# An antibody Fv against a Myxococcales acyl-CoA dehydrogenase

The surface this antibody covers is mostly helical, with arginines toward one end, acidic residues toward the other and aliphatic side chains alongside. It belongs to an acyl-CoA dehydrogenase from a Myxococcales bacterium, and the sequence may be just one domain of that protein.

Target: MSSEHDISPLARRCERLADDLLIIASESPALDAPPQVVALYGKLREAVAERTGEAPLFAVPRFGAGGGGTYGELALFAGQLAEVSATHAPG

Starting Fv: VH: QVQLVQSGAEVKKPGASVKLSCKASGFTKRIRIISWVRQAPGQGLEWMGEIRLHKGKANYAQKFQGRVTITADTSTSTAYMELSSLRSEDTAVYYCAREPTLDELEQPENNPSYFASWGQGTLVTVSS VL: DIQMTQSPSSLSASVGDKVTITCHASQGIDDDLAWYQQKPGKAPKPLIYAADNLESGVPSRFSGGGSGADYTLTISSLQPEDFATYYCQQSYSSTWTFGQGTKVEIK

This is the structural model for those sequences.
């Protein structure tokens, strides 16, 4: 019964983002991520929050309009986001 | 640029197994997921499954569950697909394909899943 | 599995014509839709990803559109090198599926 093949499309998108960021961050953890990458993280975080509420995301921050992150930071938070999305998908 | 080079053509009898290889070259550390897709003569494309290289985890189409095994050797940047209990309807060209990494894209906003690079294909003929 | 149905299955057109191919998914797929071109004896080549994003190096006469369950590939002015078979593909579910293909032939 415990098949990852059954996870939601949103959880799959979060996992793919986390995987990509991990690869990039392994070489350039301190490099600032481009705004489009930060926006993708934000888009997915809000989609997860809409399904789970904010409580499971207490350790998964938002990045505001003037805020960004390094690839290392985004990789860490995208990993946490993916974990939340895979285990807290009530929809 | 990542290139995918596949093993050569195979001729098999019904009931046998075949194991195909797909070797990546170029910026191989960028390869996250390798998929296998087949195309029978005159037919369309059929996804068989994928493997997530950093986790070694495979996911298979239900049609092939139990007959297909996809593996990878990250030290050689090579993916493998083994199909057992071959039948004549398994005659096809078998492709490997990879998804892009986020930093390869001009418009990464949607973290898309599609096949950016394909191997040249391997013909497997199953006949008695 | 999500079924992908392309229309038409084949078409004949002249150089310079506008060509539109449609792809219908059996459910909404949230723009997780790619288009590929395949010529005989060759591997497929990506054209469009995420419904409407042009793959690098693909001529601007190709464009993608649509949303939900219904998508289009448009070639604004058909060129001799565009005679090929075109496939759509969804990546929304964990099991990926392709449309049956649309063959574009010279008139």
């Amino acid at each position: 019964m415990s098949s990852e093949h059954d996870i939601s499309p949103l959880a799959r998108r979060c996992e793919r983002l986390a995987d990509d960021l991990l690869i990039i961050a392994s070489e350039s953890p301190a490099l600032d991520a481009p705004p489009q990458v930060v926006a993708l993280y934000g888009k997915l975080r809000e989609a997860v929050a809409e399904r789970t509420g904010e409580a499971p995301l207490f350790a998964v921050p938002r990045f505001g309009a003037g805020g960004g992150g390094t690839y290392g930071e985004l990789a860490l938070f995208a990993g946490q986001l993916a974990e939340v999305s895979a285990t807290h998908a009530p929809g | 640029q990542v290139q995918l080079v596949q093993s050569g053509a195979e001729v098999k009898k019904p009931g046998a197994s075949v194991k195909l290889s797909c070797k990546a070259s170029g910026f191989t550390k960028r390869i996250r997921i390798i998929s296998w897709v087949r195309q029978a003569p005159g037919q369309g494309l059929e996804w068989m499954g994928e493997i997530r290289l950093h986790k070694g985890k495979a996911n298979y189409a239900q049609k092939f569950q139990g007959r297909v095994t996809i593996t990878a050797d990250t030290s050689t940047s090579t993916a493998y697909m083994e199909l057992s209990s071959l039948r004549s309807e398994d005659t096809a060209v078998y492709y490997c394909a990879r998804e892009p990494t986020l930093d390869e894209l001009e418009q990464p906003e949607n973290n898309p899943s599609y096949f950016a690079s394909w191997g040249q294909g391997t013909l497997v003929t199953v006949s008695s | 599995d999500i079924q992908m149905t392309q229309s038409p299955s084949s078409l004949s057109a002249s150089v310079g014509d506008k060509v539109t191919i449609t792809c219908h998914a059996s459910q909404g797929i949230d723009d997780d839709l790619a288009w590929y071109q395949q010529k005989p004896g060759k591997a497929p080549k990506p054209l469009i990803y995420a419904a409407d994003n042009l793959e690098s190096g693909v001529p601007s006469r190709f464009s993608g559109g649509g949303s939900g369950a219904d998508y289009t590939l448009t070639i604004s002015s058909l060129q001799p090198e565009d005679f090929a078979t075109y496939y759509c593909q969804q990546s929304y579910s964990s099991t990926w599926t392709f449309g049956q293909g649309t063959k574009v032939e010279i008139k």

All structures here are predictions, and each effect on binding is computed from the modelled interface, not measured. H: and L: mark the binder's heavy and light chains, while target residues have no prefix. Numbering is sequential along each chain and follows no antibody scheme. Each step modifies the running best, initially the starting Fv, and is compared with it.

## CDR-H3 and its neighbouring loops

Step 1 combines H:R30N, H:L102A and H:N111Y. H:R30, in CDR-H1, forms a salt bridge with E27. In CDR-H3, H:L102 rests against D20 and V37, while H:N111 hydrogen-bonds to the R13 backbone and lies against R16, L17 and L40. Predicted binding is reduced, and the substitutions are dropped. The tyrosine gains a hydrogen bond to D20, but the asparagine loses E27 and the alanine keeps only a backbone bond to D20. Those losses probably outweigh the gain, though the effects cannot be separated.

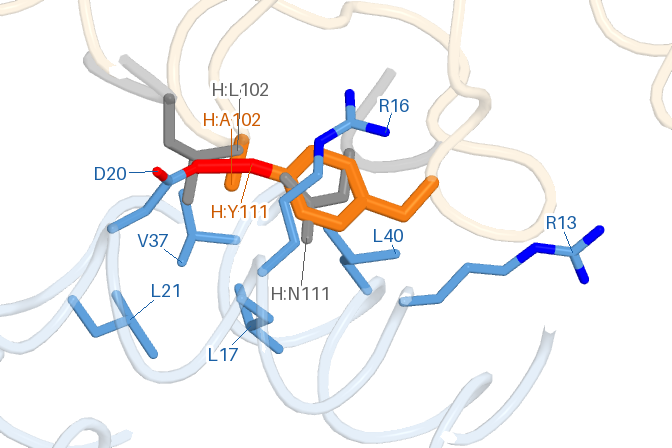
H:N111Y and H:L102A near R16, D20, V37 and L40, with old side chains in gray, new ones in orange and target residues in blue. The close-ups each come from a single predicted structure, whose polar contacts are dashed; only those that persist from model to model count as bonds in the text.

Step 2 makes L:S93G in CDR-L3, where the serine only grazes R12. Computed binding stays about level, so serine remains. Glycine is just as marginal against R12, suggesting that this side chain contributes little.

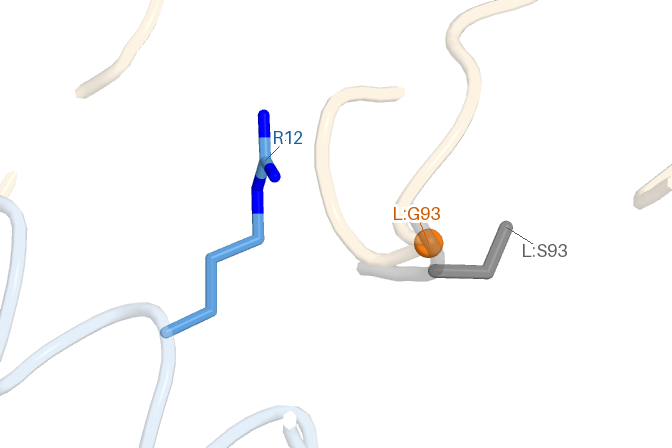
L:S93G beside R12.

Step 3 is H:T101I, at a CDR-H3 threonine that makes slight contact with D20. The result is expected to be a stronger binder and becomes the running best. Isoleucine settles against D20 and I24, and neighbouring H:L102 now reaches L40. Exchanging a hydroxyl for a longer hydrocarbon branch probably buries more nonpolar surface on the helix.

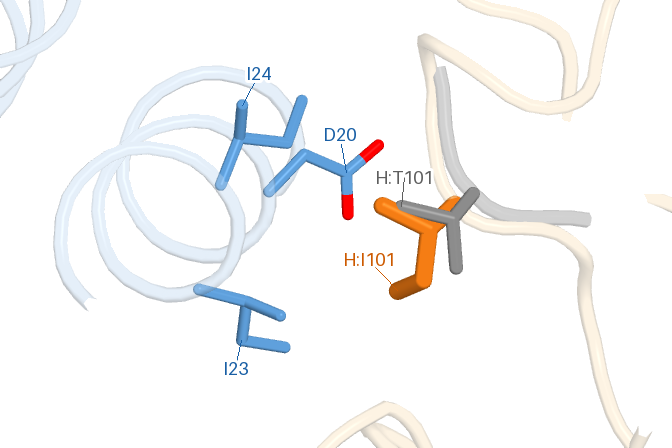
H:T101I with D20, I23 and I24.

In step 4, H:D103A replaces a CDR-H3 aspartate that touches I24 and sits near the like-charged E27. Predicted binding is essentially unchanged, and the aspartate stays. Alanine still touches I24 and removes the like-charge pairing, but H:I101 shifts from I24 to I23. Either the repulsion is mild or the rearrangement offsets its relief.

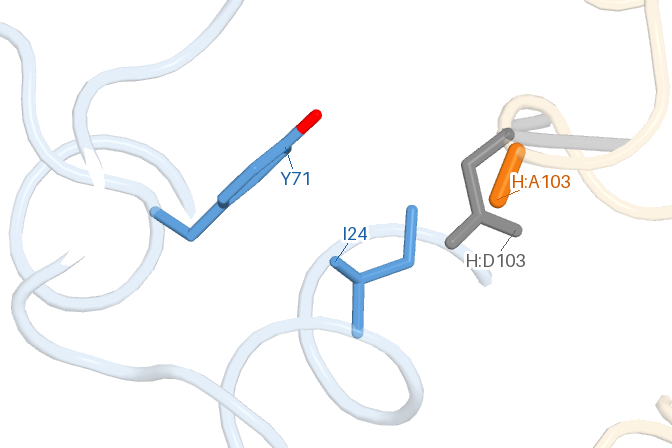
H:D103A with I24 and Y71.

Step 5, H:I101S, changes the isoleucine lying against D20 and I24. Computed binding goes down sharply, so isoleucine is kept. Serine holds no lasting contact, and H:L102 loses both L40 and its backbone bond to D20. The order of isoleucine, threonine, then serine suggests that nonpolar bulk here both covers the helix and steadies the loop.

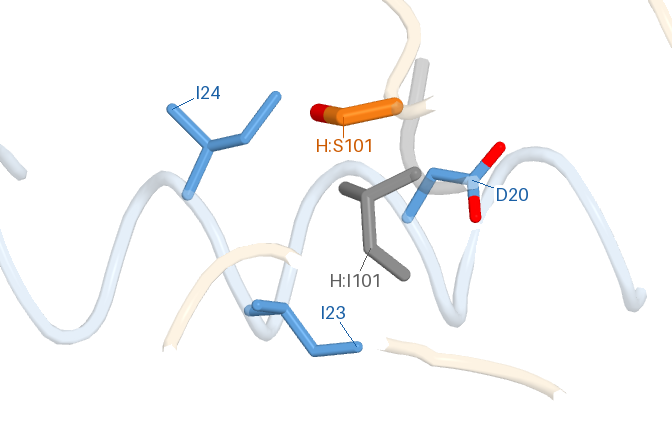
H:I101S with D20, I23 and I24.

## The stretch from E15 to E27

Step 6 brings together H:R30P, H:L102I and H:S113V. The arginine touches I23 and pairs with E27, the leucine spans D20, V37 and L40, and the CDR-H3 serine lies against R16. This variant is expected to be a weaker binder and is set aside. Valine preserves the R16 contact, but proline keeps only I23 and isoleucine only D20. The missing salt bridge and the poorer reach of a beta-branched side chain are both plausible causes.

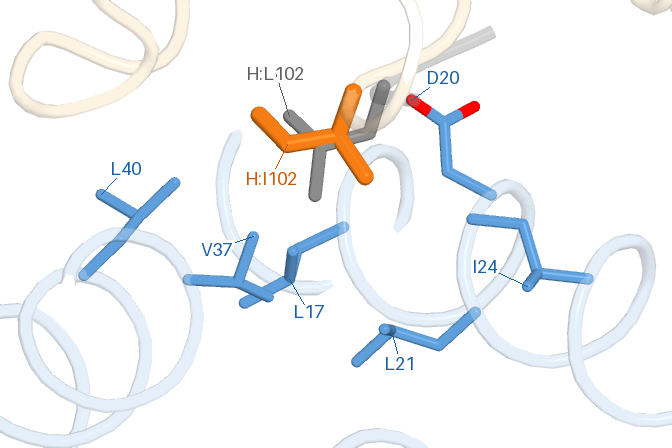
H:L102I among D20, V37, L40 and nearby target residues.

Step 7 tries H:R30L, H:R52N and H:D103H. H:R30 bridges to E27, H:R52 in CDR-H2 bridges to E15 and D19, and H:D103 touches I24. Predicted binding falls, leaving the running best as it is. Histidine retains I24, but leucine loses the target and asparagine merely brushes D19. Removing positive charge opposite an acidic surface is the likely cost, even though H:K55 picks up D19.

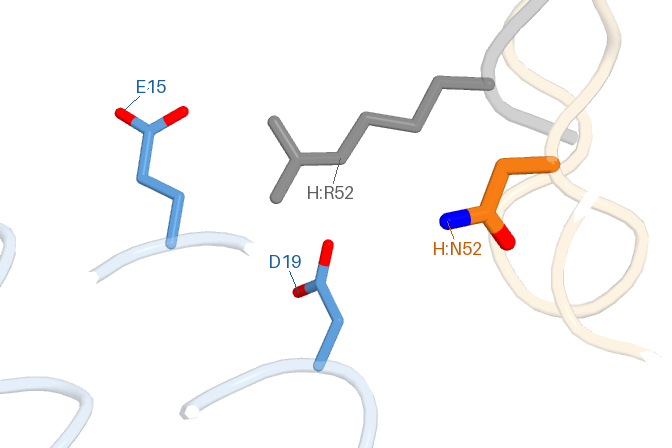
H:R52N with E15 and D19.

Step 8 makes H:R30Y alone, replacing the arginine that contacts I23 and E27. Computed binding goes down, and arginine is retained. Tyrosine still lies against I23 but cannot form a salt bridge. H:K29 pairs with E27 instead, apparently without making up the loss, so the arginine seems to matter in its own right.

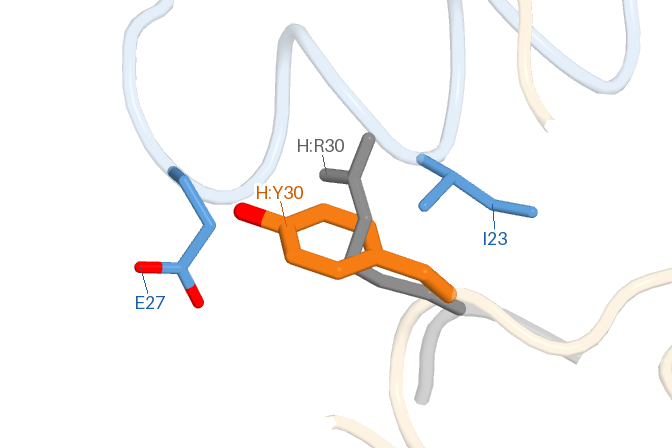
H:R30Y with I23 and E27.

In step 9, H:R52K exchanges the arginine paired with E15 and D19. There is no clear change in predicted binding, and the substitution is not adopted. Lysine keeps E15 and trades D19 for E4. With several carboxylates within reach, positive charge may matter more here than the exact partner.

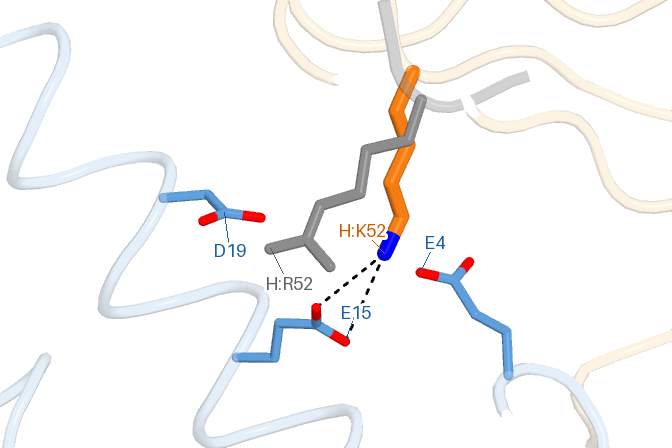
H:R52K with E4, E15 and D19.

Step 10 introduces H:H54R at a CDR-H2 histidine with no persistent target contact. Predicted binding is improved, making this the running best. Arginine forms a salt bridge with D19 and lies against L22. Its length and dependable positive charge probably suit a spot where a carboxylate sits beside a nonpolar side chain.

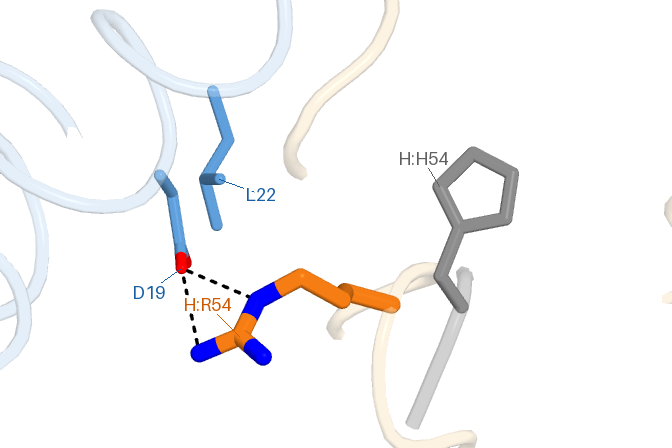
H:H54R with D19 and L22.

## Around R13 and across to E27

Step 11 is L:D32K, at a CDR-L1 aspartate that forms a salt bridge with R13. The variant is expected to be a weaker binder, so aspartate stays. Lysine touches R13 but puts positive charge next to it. Attraction has presumably become repulsion, because this end of the helix is basic, unlike the part facing CDR-H2.

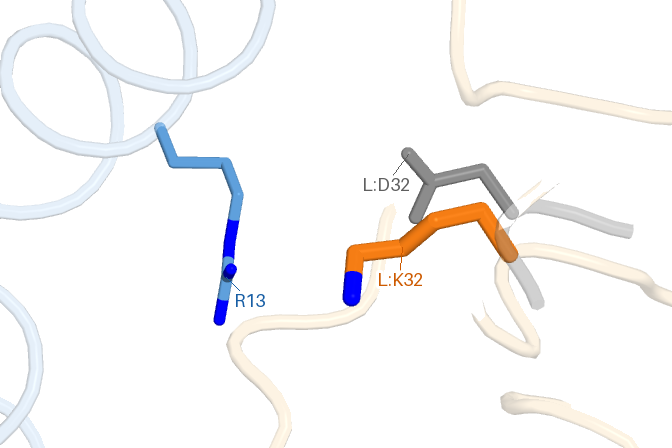
L:D32K beside R13.

Step 12 combines H:D103E, H:N111Q and L:Y92L. The aspartate touches I24, and the asparagine hydrogen-bonds with R13 and R16 and touches L40. The CDR-L3 tyrosine rests on P9 and bonds to R12 through its backbone. Computed binding goes down, and none of these is kept. The replacements largely reproduce the old contacts, so they explain little. Nearby, H:I101 loses I24 and H:L102 loses V37.

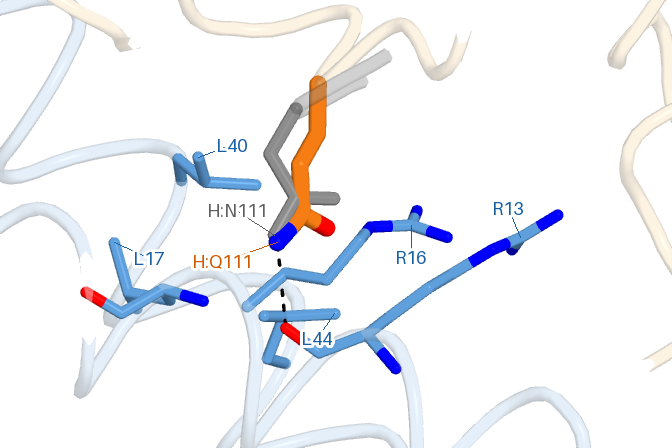
H:N111Q with R13, R16, L40 and nearby target residues.

Step 13 revisits H:D103A, now with H:R54 present and the aspartate still next to I24 and E27. Again predicted binding is about the same, and the running best stands. Alanine keeps I24, so the carboxylate looks dispensable. H:I101 and H:L102 lose the same contacts as in step 12, which cautions against blaming that result on those losses alone.

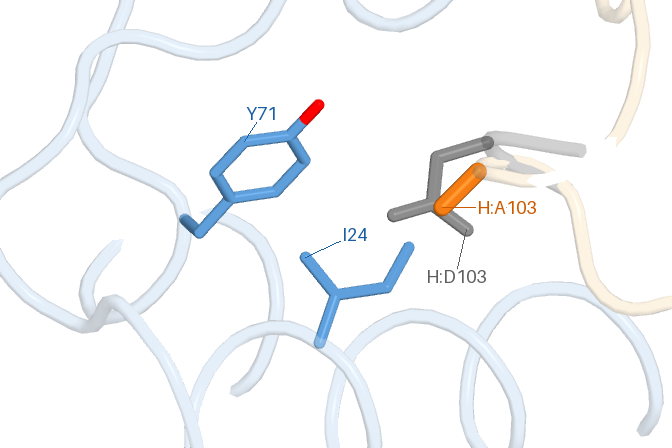
H:D103A with I24 and Y71.

Step 14, H:R30V, replaces the arginine paired with E27. This design is expected to be a much weaker binder and is discarded. Valine makes no stable contact, and H:R54 loses L22. Every variant lacking H:R30 has fared worse, which points to its long, charged side chain as an anchor. Why valine costs so much more than the other replacements is unclear.

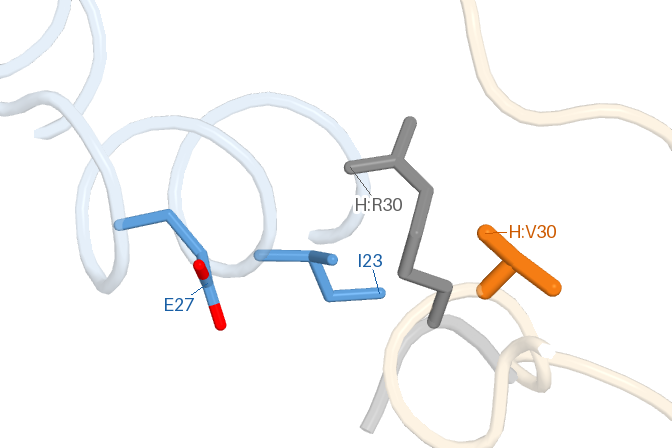
H:R30V with I23 and E27.

Step 15 makes H:I101Q, H:N111G and L:D32I. The isoleucine covers D20, I23 and I24, the asparagine engages R13, R16 and L40, and the aspartate pairs with R13. Predicted binding is greatly reduced, and all are rejected. Glutamine only skims I23, glycine only skims L40, and the new isoleucine touches R13 without a salt bridge. Nonpolar contact, hydrogen bonding and charge pairing erode together, which probably explains the size of the drop.

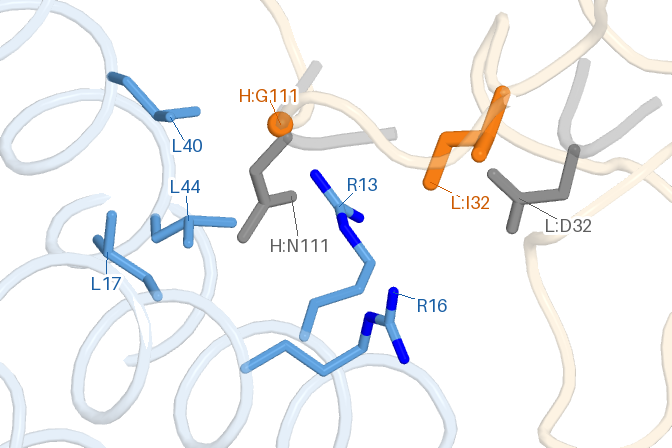
H:N111G and L:D32I with R13, R16, L17 and L40.

## CDR-H3 near Q36 and CDR-L3 near R12

Step 16 tries H:P108I, H:N111Y and H:S113A, all in CDR-H3. The proline lightly touches Q36 and L40, the asparagine engages R13, R16 and L40, and the serine lies against R16. Computed binding holds roughly steady, so the running best is unchanged. Isoleucine meets Q36, V37 and L40, and tyrosine lies along R16, L17 and L40 while hydrogen-bonding to D20. Against that, the bond to R13 goes, alanine hardly reaches R16, and H:I101 and H:L102 lose I23 and L40 respectively. The gains and losses may simply cancel.

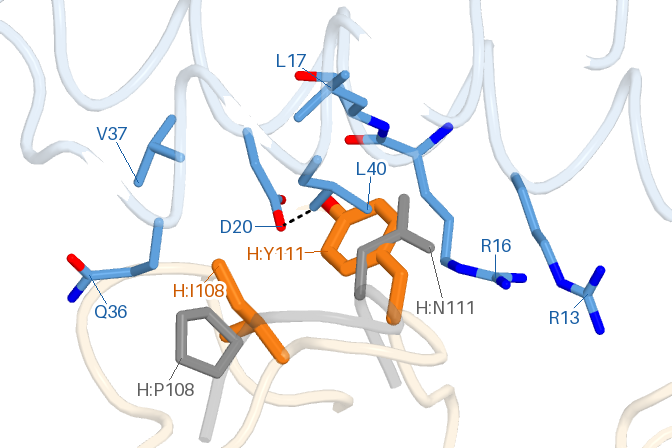
H:N111Y and H:P108I with R16, D20, Q36, V37 and L40.

Step 17 combines H:P108M, L:Y92R and L:W96Y. The proline is marginal against Q36 and L40, the tyrosine contacts P9 and R12, and the CDR-L3 tryptophan has no consistent target contact. Computed binding goes up, and all three enter the running best. Methionine lies against Q36 and bonds to it through the backbone, while L:Y96 hydrogen-bonds to R12. L:R92 preserves the old contacts but brings like charge near R13. The new hydrogen bonds are a plausible explanation, though no single substitution can be credited.

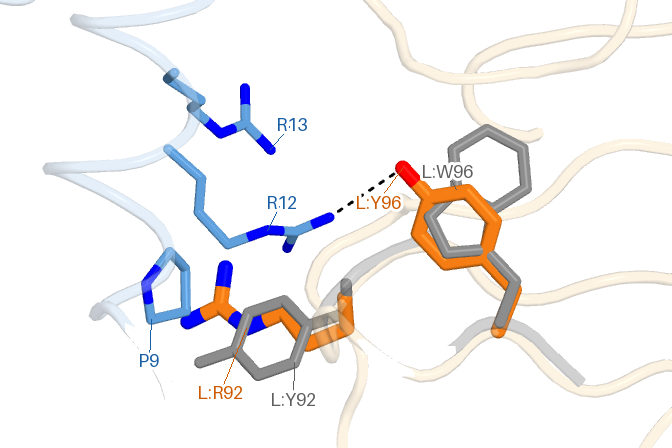
L:Y92R and L:W96Y with P9, R12 and R13.

Step 18 is H:D103F, at the aspartate beside I24 and E27. Predicted binding is reduced, so aspartate remains. The ring reaches D20, L21, I24 and Y71, but H:I101 loses I24 and H:E109 loses its backbone bond to K43. Since alanine is tolerated here despite also costing H:I101 that contact, the likelier problem is a bulky ring disturbing how the wider loop sits.

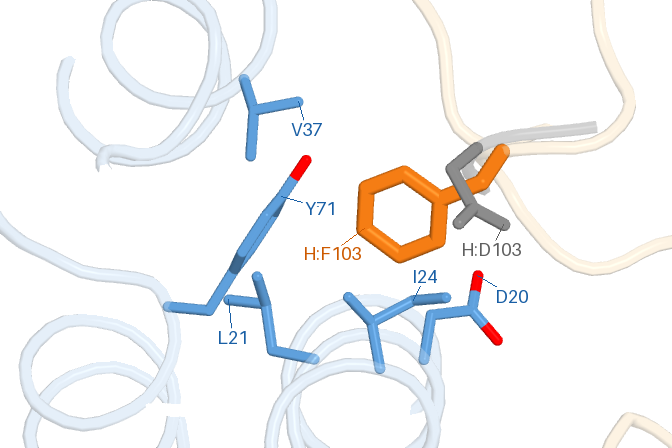
H:D103F with D20, L21, I24 and Y71.

## The whole interface

The best design overall comes from step 17 and carries H:H54R, H:T101I, H:P108M, L:Y92R and L:W96Y. It is expected to be a much stronger binder than the starting Fv, and its interface is predicted with confidence.

Final Fv: VH: QVQLVQSGAEVKKPGASVKLSCKASGFTKRIRIISWVRQAPGQGLEWMGEIRLRKGKANYAQKFQGRVTITADTSTSTAYMELSSLRSEDTAVYYCAREPILDELEQMENNPSYFASWGQGTLVTVSS VL: DIQMTQSPSSLSASVGDKVTITCHASQGIDDDLAWYQQKPGKAPKPLIYAADNLESGVPSRFSGGGSGADYTLTISSLQPEDFATYYCQQSRSSTYTFGQGTKVEIK

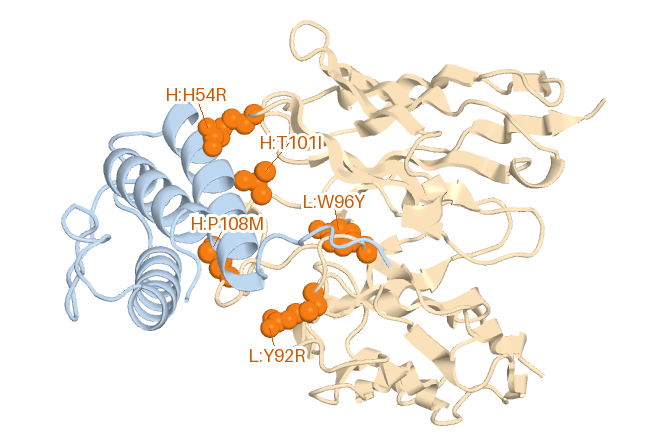
The whole final complex, with the target in pale blue, the binder in pale orange and side chains that differ from the start as orange spheres.

## What this target wants

The predictions favor matching charge along the main helix. Its acidic part calls for long cationic side chains: H:R30 at E27, H:R54 at D19 and L22, and arginine or lysine at H:52 near E15. H:R32 pairs with D20 but is never varied. At the basic end, R13 favors the aspartate at L:32.

For the nonpolar surface, the predictions favor isoleucine at H:101 against I23 and I24. Leucine at H:102, reaching V37 and L40, and asparagine at H:111, bonding with R13 and R16, are sensible to keep, although both are changed only in combinations. H:M108 at Q36, L:R92 at P9 and L:Y96 at R12 are supported only as a set.

The models argue against uncharged residues at H:30, a small polar residue at H:101, positive charge at L:32 and a bulky ring at H:103. Trimming H:103 to alanine or L:93 to glycine makes little predicted difference, and extra contacts appear to help only when the existing anchors stay seated.